Single changes to a minibinder against FlaF

Our target is the flagellar protein FlaF, from Pseudomonadota: MSPELQLQQARRRNEHGDDLMMAEVAQLDGIAAQLMRVQRHWHDDDRERQLAAALAASRSTWHAIQAALAEATLPLPLEVRQNLLILSVYAESKIGACEAAPDADTLGSLIALTRTLAGSLKEWREAA

We start from this 71-residue minibinder: SMLEVLARRLRRALEQTDDPDLIEALEELLEEVEDEIAKGTSPALIPDDLFTRTFALFFMVLIARFRKANQ

The predicted pose of the binder on its target:
Amino acid sequence: MSPELQLQQARRRNEHGDDLMMAEVAQLDGIAAQLMRVQRHWHDDDRERQLAAALAASRSTWHAIQAALAEATLPLPLEVRQNLLILSVYAESKIGACEAAPDADTLGSLIALTRTLAGSLKEWREAA
Amino acid sequence: SMLEVLARRLRRALEQTDDPDLIEALEELLEEVEDEIAKGTSPALIPDDLFTRTFALFFMVLIARFRKANQ
């Protein structure tokens, strides 16, 4: 196998992993926007239903991240993977807290966490 | 405990950067985490921004190390 073909295959694998990571960033941005809409419309008649949907989407996104880390489909260094696993436990705990005691300020904390992770992954991609 | 995990990772991050601005930020955050440990703060009462700020700072250190390795 020629060195040029080996280099092309390495670049394609790296680009695929970057695309998968940016898809996760887009999902995180999407659920953050959904949570923000619930926070802005906290006193609407259907708030309970909208909050439940947003928290379920958030939980699903975090479970997808955990699965991707377990399957090693994201091209992340070990330190980043370990930190994401720790963060996922915290995020799931925070989602549970919002379900048990719905509060607009507590929801704000989940929003901030979600946006910070999305921004951090985006910055990592741009620096690499 | 979760706070002790954060403290250990902050100490490790301090060993991995020579950027004075990052060192200052890491030391300030480590002091905040150690204060919460000393107070016996339960996991339910950890200030939410503490975890978010610590996580963001870990990424900043990692990015700085990546950039230095590729100079």

Nothing here is measured; every structure and every effect on binding is a computed prediction.

We begin with F66Y, in helix 3 of the binder. The starting design has no reliable placement on the target, so we cannot say what F66 touches. In the prediction, the variant behaves about like its parent, by which we mean the best design so far. The added hydroxyl leaves the placement just as uncertain, and we keep F66.

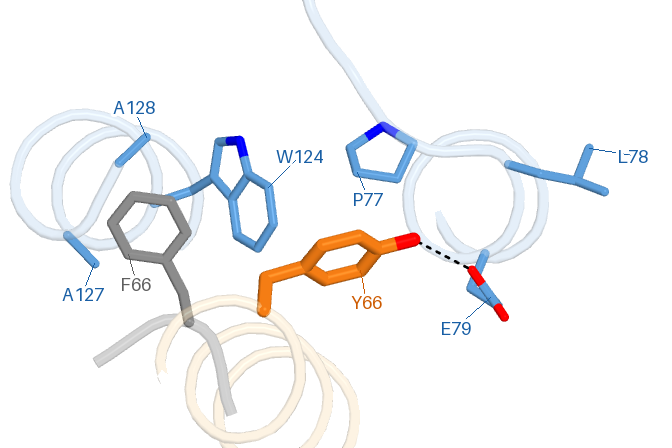
Binder change F66Y near target E79, W124 and A127, with the old side chain in gray, the new one in orange and target residues in blue. Dashes in these pictures mark polar contacts in a single prediction; a bond that most other predictions lack is treated as absent in the text.

The next step, F59Y, adds a hydroxyl to another phenylalanine of helix 3, whose partners are also unknown. Judged against the parent, it confers diminished predicted binding. The binder still finds no definite position, so we have no contacts to explain the loss, and F59 stays.

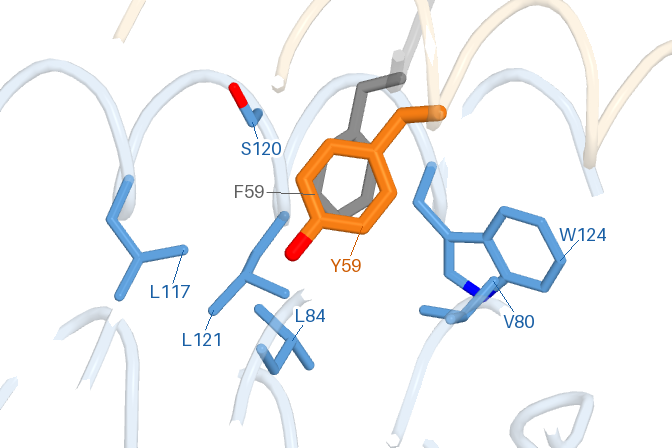
Binder change F59Y, with target V80, L84, S120 and W124.

Now take A56G, which removes a methyl group from the same helix, again with no dependable contacts to consult. Relative to the parent, it is predicted to make a poorer binder. The placement remains unresolved. Glycine tends to destabilize helices, which may be the cost here, and we keep the alanine.

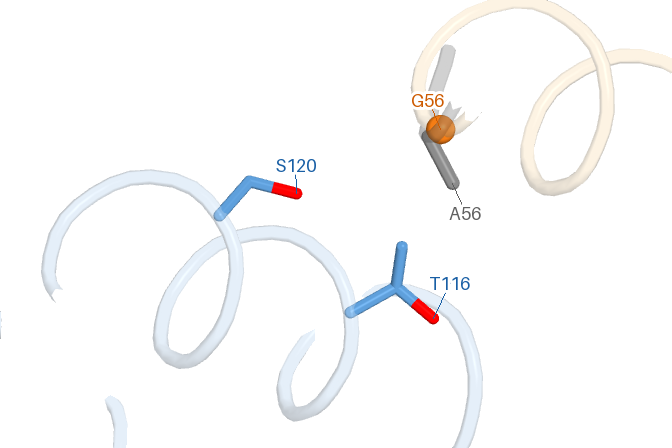
Binder change A56G, with target T116 and S120.

With P47I we move to the early part of helix 3, where the proline has no contacts we can trust. The change probably leaves the binder holding the target far more tightly, by the prediction, and the variant becomes the parent. We now have a well-defined complex, although I47 only grazes target Y90. So light a touch hardly explains so large a gain. Proline restricts the backbone and lacks an amide hydrogen, so a nonpolar replacement may let this stretch settle into a shape that suits the target.

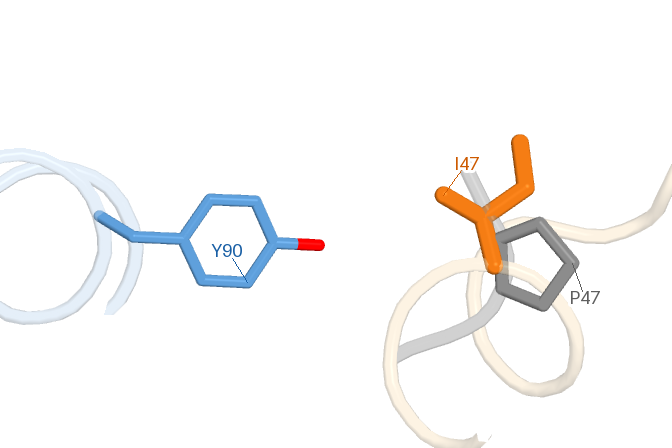
Binder change P47I, with target Y90.

We return to position 59 for F59S. In this parent, the phenylalanine rests against target N83, L84, L117 and S120. According to the structural model, the change greatly decreases binding. The complex is no longer well defined, plausibly because a small polar serine cannot cover a patch containing two leucines. We set it aside.

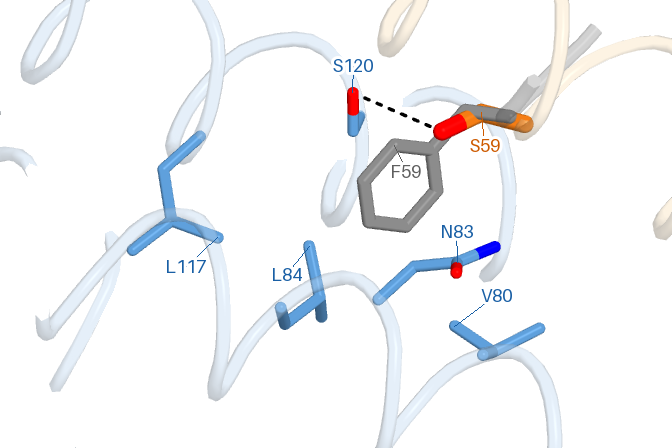
Binder change F59S, with target N83, L84, L117 and S120.

F59M replaces the same ring, with the same partners, by a flexible thioether chain. It is expected to raise affinity for the target, and we carry it forward. M59 lies against target V80 and S120, while binder F66 loses its contact with target A127. Taking tyrosine, serine and methionine together, we may infer that this site prefers a nonpolar side chain of some length, and that one able to bend fits better than a ring.

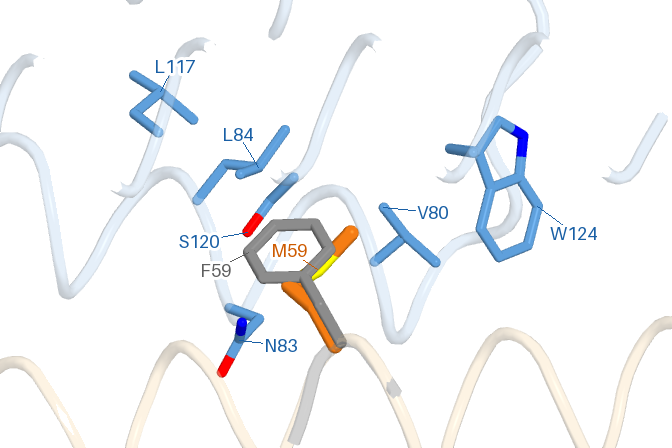
Binder change F59M, with target V80, N83, L84 and S120.

One helical turn along, I63F puts an aromatic ring where isoleucine meets target E123 and W124. The modelled variant behaves as a severely compromised binder. It has no dependable position on the target, which suggests that the space beside the tryptophan cannot take the larger, rigid group. I63 stays.

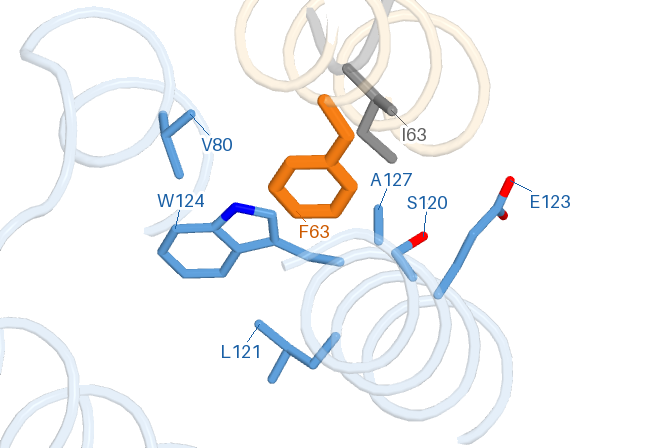
Binder change I63F, with target S120, E123 and W124.

Next comes F51I. This phenylalanine of helix 3 touches target I86, L87, Y90 and L113, a broad hydrophobic patch. Judged against the parent, the change confers weaker predicted binding. I51 reaches only Y90, and binder M2 loses its own contact with that tyrosine, although binder F55 gains one with target L87. The isoleucine may fit poorly among its neighbors, and we do not keep it.

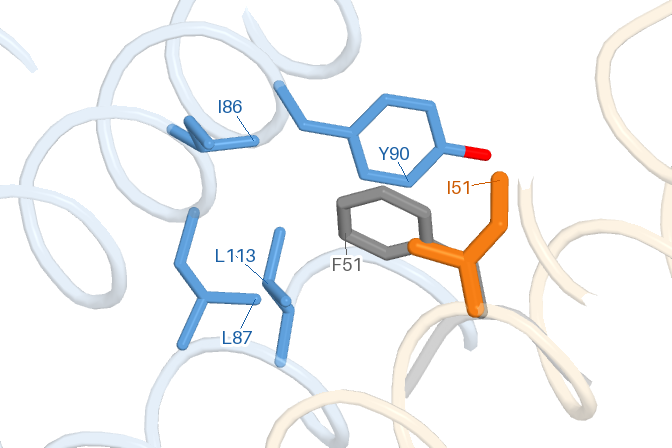
Binder change F51I, with target I86, L87, Y90 and L113.

I47K puts a positive charge in place of the isoleucine that brushes target Y90. Relative to the parent, it makes a far poorer binder in the prediction. K47 finds no lasting partner. Binder D48 loses its hydrogen bond and packing with target Y90, and binder L45 leaves target D105. New contacts, including a hydrogen bond from binder D49 to target S109, apparently do not compensate. So simply being rid of proline seems insufficient: a nonpolar residue may help hold this region in register. We keep I47.

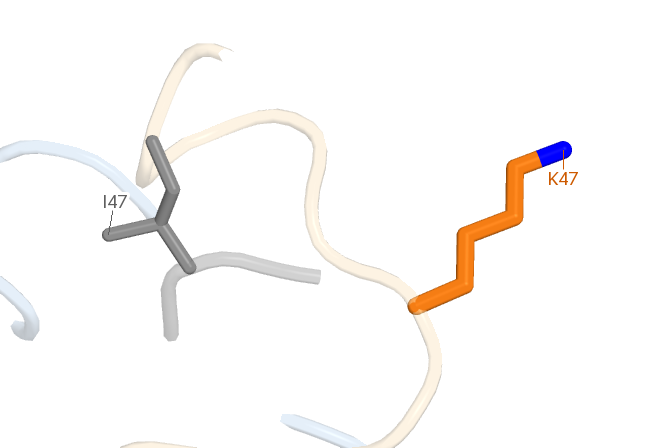
Binder change I47K, with the old binder laid onto the new pose and no target residue near enough to draw.

At the far end of helix 3, R67E reverses the charge of an arginine that leans on target A127. The computed result is that the binder probably holds the target far less tightly. Its placement becomes uncertain, which that modest contact does not readily explain. Repulsion from an acidic target residue such as E123 is one possibility. R67 stays.

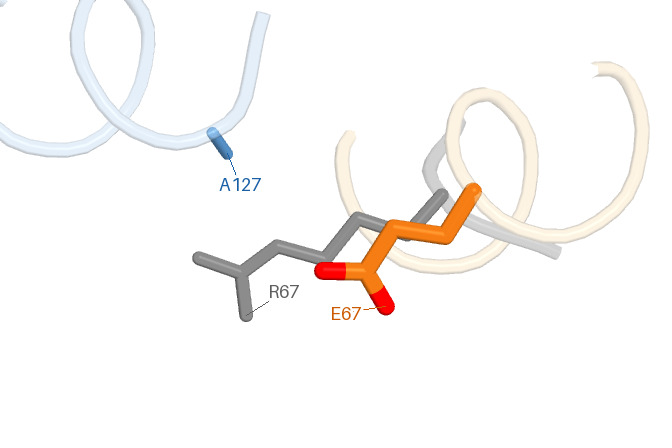
Binder change R67E, with target A127.

Back at position 51, F51W enlarges the ring that sits against target I86, L87, Y90 and L113. According to the structural model, this sharply decreases binding. No convincing complex emerges, most likely because the indole is too bulky for the space, and the parent stands.

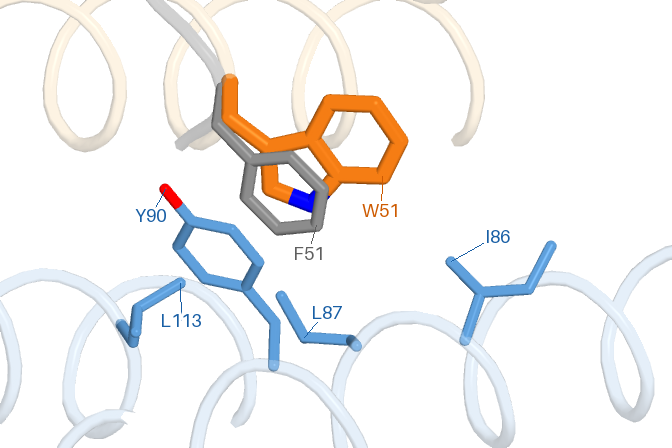
Binder change F51W, with the variant laid onto the parent's pose beside target I86, L87, Y90 and L113.

F51V trades that same phenylalanine, on that same patch, for a small branched side chain. It is expected to raise affinity, and the variant becomes the parent. V51 touches only target Y90, but helix 1 gains contacts: binder V5 meets target I86, and binder R9 hydrogen-bonds to target Q82 and N83. Meanwhile binder T52 leaves target A112, and binder L62 and R65 leave target E79. Perhaps valine is small enough to let helix 1 move in, whereas isoleucine gives up the ring's contacts without that return.

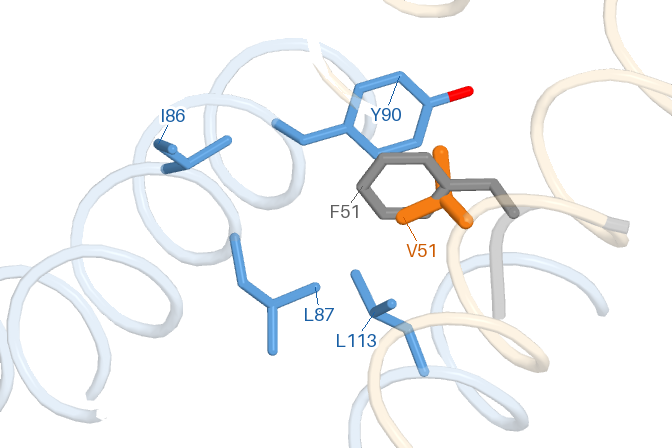
Binder change F51V, with target I86, L87, Y90 and L113.

In helix 1 we now try R9I. The arginine hydrogen-bonds to target Q82, N83 and the backbone of E79, and also lies against target I86. In the prediction, the variant behaves as an improved binder, and we carry it forward. I9 simply rests on target N83. Elsewhere, binder T52, F58 and R67 gain contacts with target A112, V80 and A127 respectively, while binder R12 loses packing with target E79, and binder L62 with target P77. Exposed hydrogen bonds compete with water, so they may be worth less than a compact side chain that lets helix 3 sit closely.

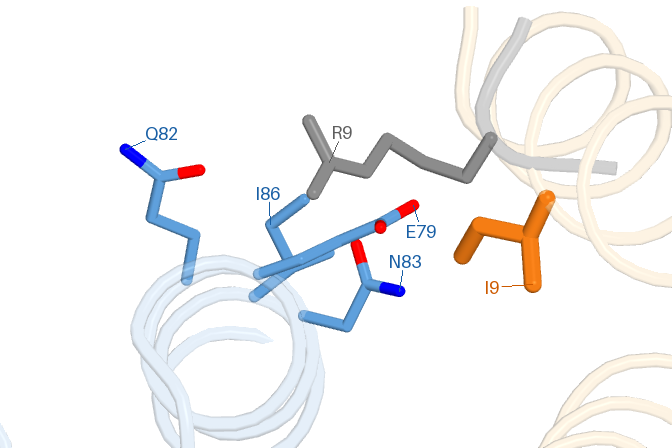
Binder change R9I, with target E79, Q82, N83 and I86.

L62Q brings a polar amide to helix 3, where leucine touches target V80 and W124. Judged against the parent, it confers improved predicted binding, and we adopt it. Q62 keeps only the V80 contact. Binder M59 now reaches target L84 and binder R65 regains a salt bridge with target E79, though binder D48 loses its packing on target Y90. Glutamine may suit a border between nonpolar and charged surface, with the benefit arriving through its neighbors.

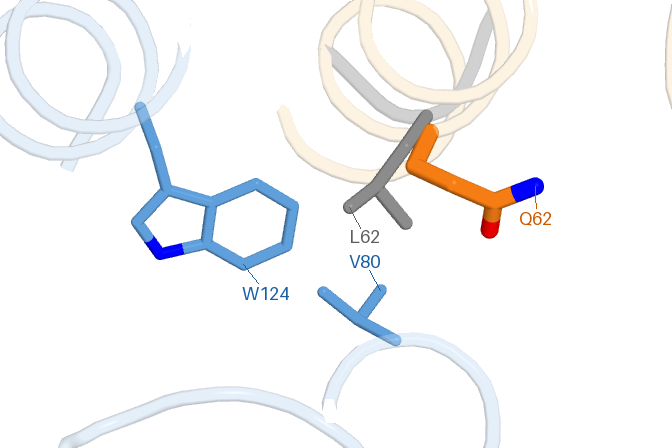
Binder change L62Q, with target V80 and W124.

F66E puts an acid in place of a ring that now lies on target W124, A127 and A128. Relative to the parent, it makes a roughly equivalent binder in the model. E66 keeps those same partners. Binder N70 gains a hydrogen bond to the backbone of target A127, while binder R65 loses its salt bridge with target E79, and these may offset each other. As with tyrosine earlier, the position looks tolerant, and we keep F66.

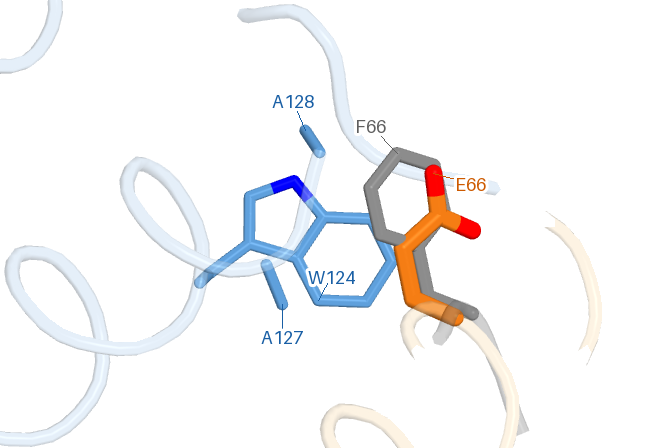
Binder change F66E, with target W124, A127 and A128.

Now consider D48Y, early in helix 3. The aspartate hydrogen-bonds to target Y90 and S109 and forms a salt bridge with target K94. By the prediction, the change probably leaves the binder holding less tightly. Y48 lies against target Y90, K94, T106 and S109, but makes none of those polar bonds. Binder T52 gains target L113, and binder F55 loses target I86. Wider contact seems a poor exchange for a well-matched carboxylate, so D48 stays.

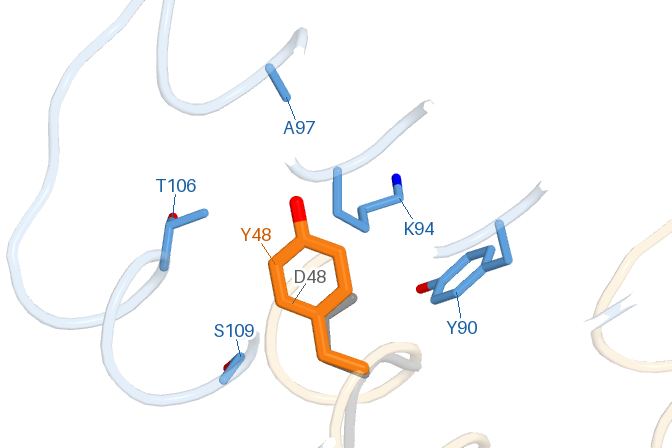
Binder change D48Y, with target Y90, K94, T106 and S109.

The best design of the series therefore carries R9I, P47I, F51V, F59M and L62Q, and is predicted to bind far better than the start. Here is its sequence: SMLEVLARILRRALEQTDDPDLIEALEELLEEVEDEIAKGTSPALIIDDLVTRTFALFMMVQIARFRKANQ

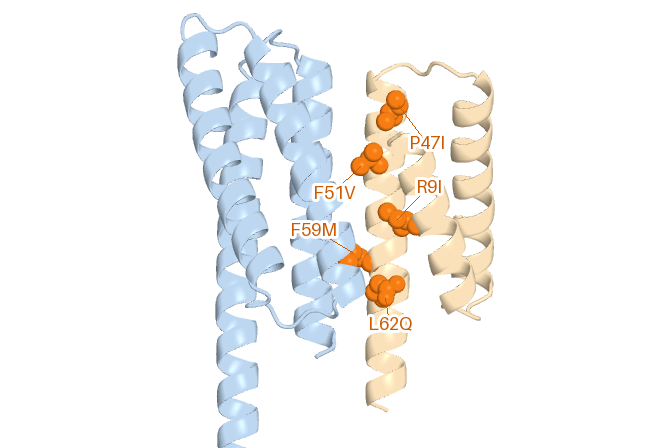
The whole final complex, with the target in pale blue, the binder in pale orange and the side chains that differ from the start as orange spheres.

So what does FlaF want from a binder? The predictions favor an interface carried mainly by helix 3. At one end, they favor nonpolar I47 and small V51 beside target Y90, with D48 bonding to target Y90, K94 and S109. In the middle, they favor flexible, nonpolar M59 against target V80, L84 and S120. Binder F55 and F58 cover the adjoining surface, though no step tests them. At the other end, the preference is for polar Q62, for I63 against target W124 and for arginine over glutamate at 67, while position 66 allows some freedom. Helix 1 adds support, with compact I9 on target N83, and binder R12 and Q16 join R65 around target E79.

The predictions argue against proline or lysine at binder position 47, tyrosine at 48, isoleucine or tryptophan at 51, glycine at 56, serine or tyrosine at 59, and phenylalanine at 63. They also favor judging each side chain by how the whole binder sits: at positions 9, 51, 59 and 62, the preferred residue touches less of the target than the one it replaces.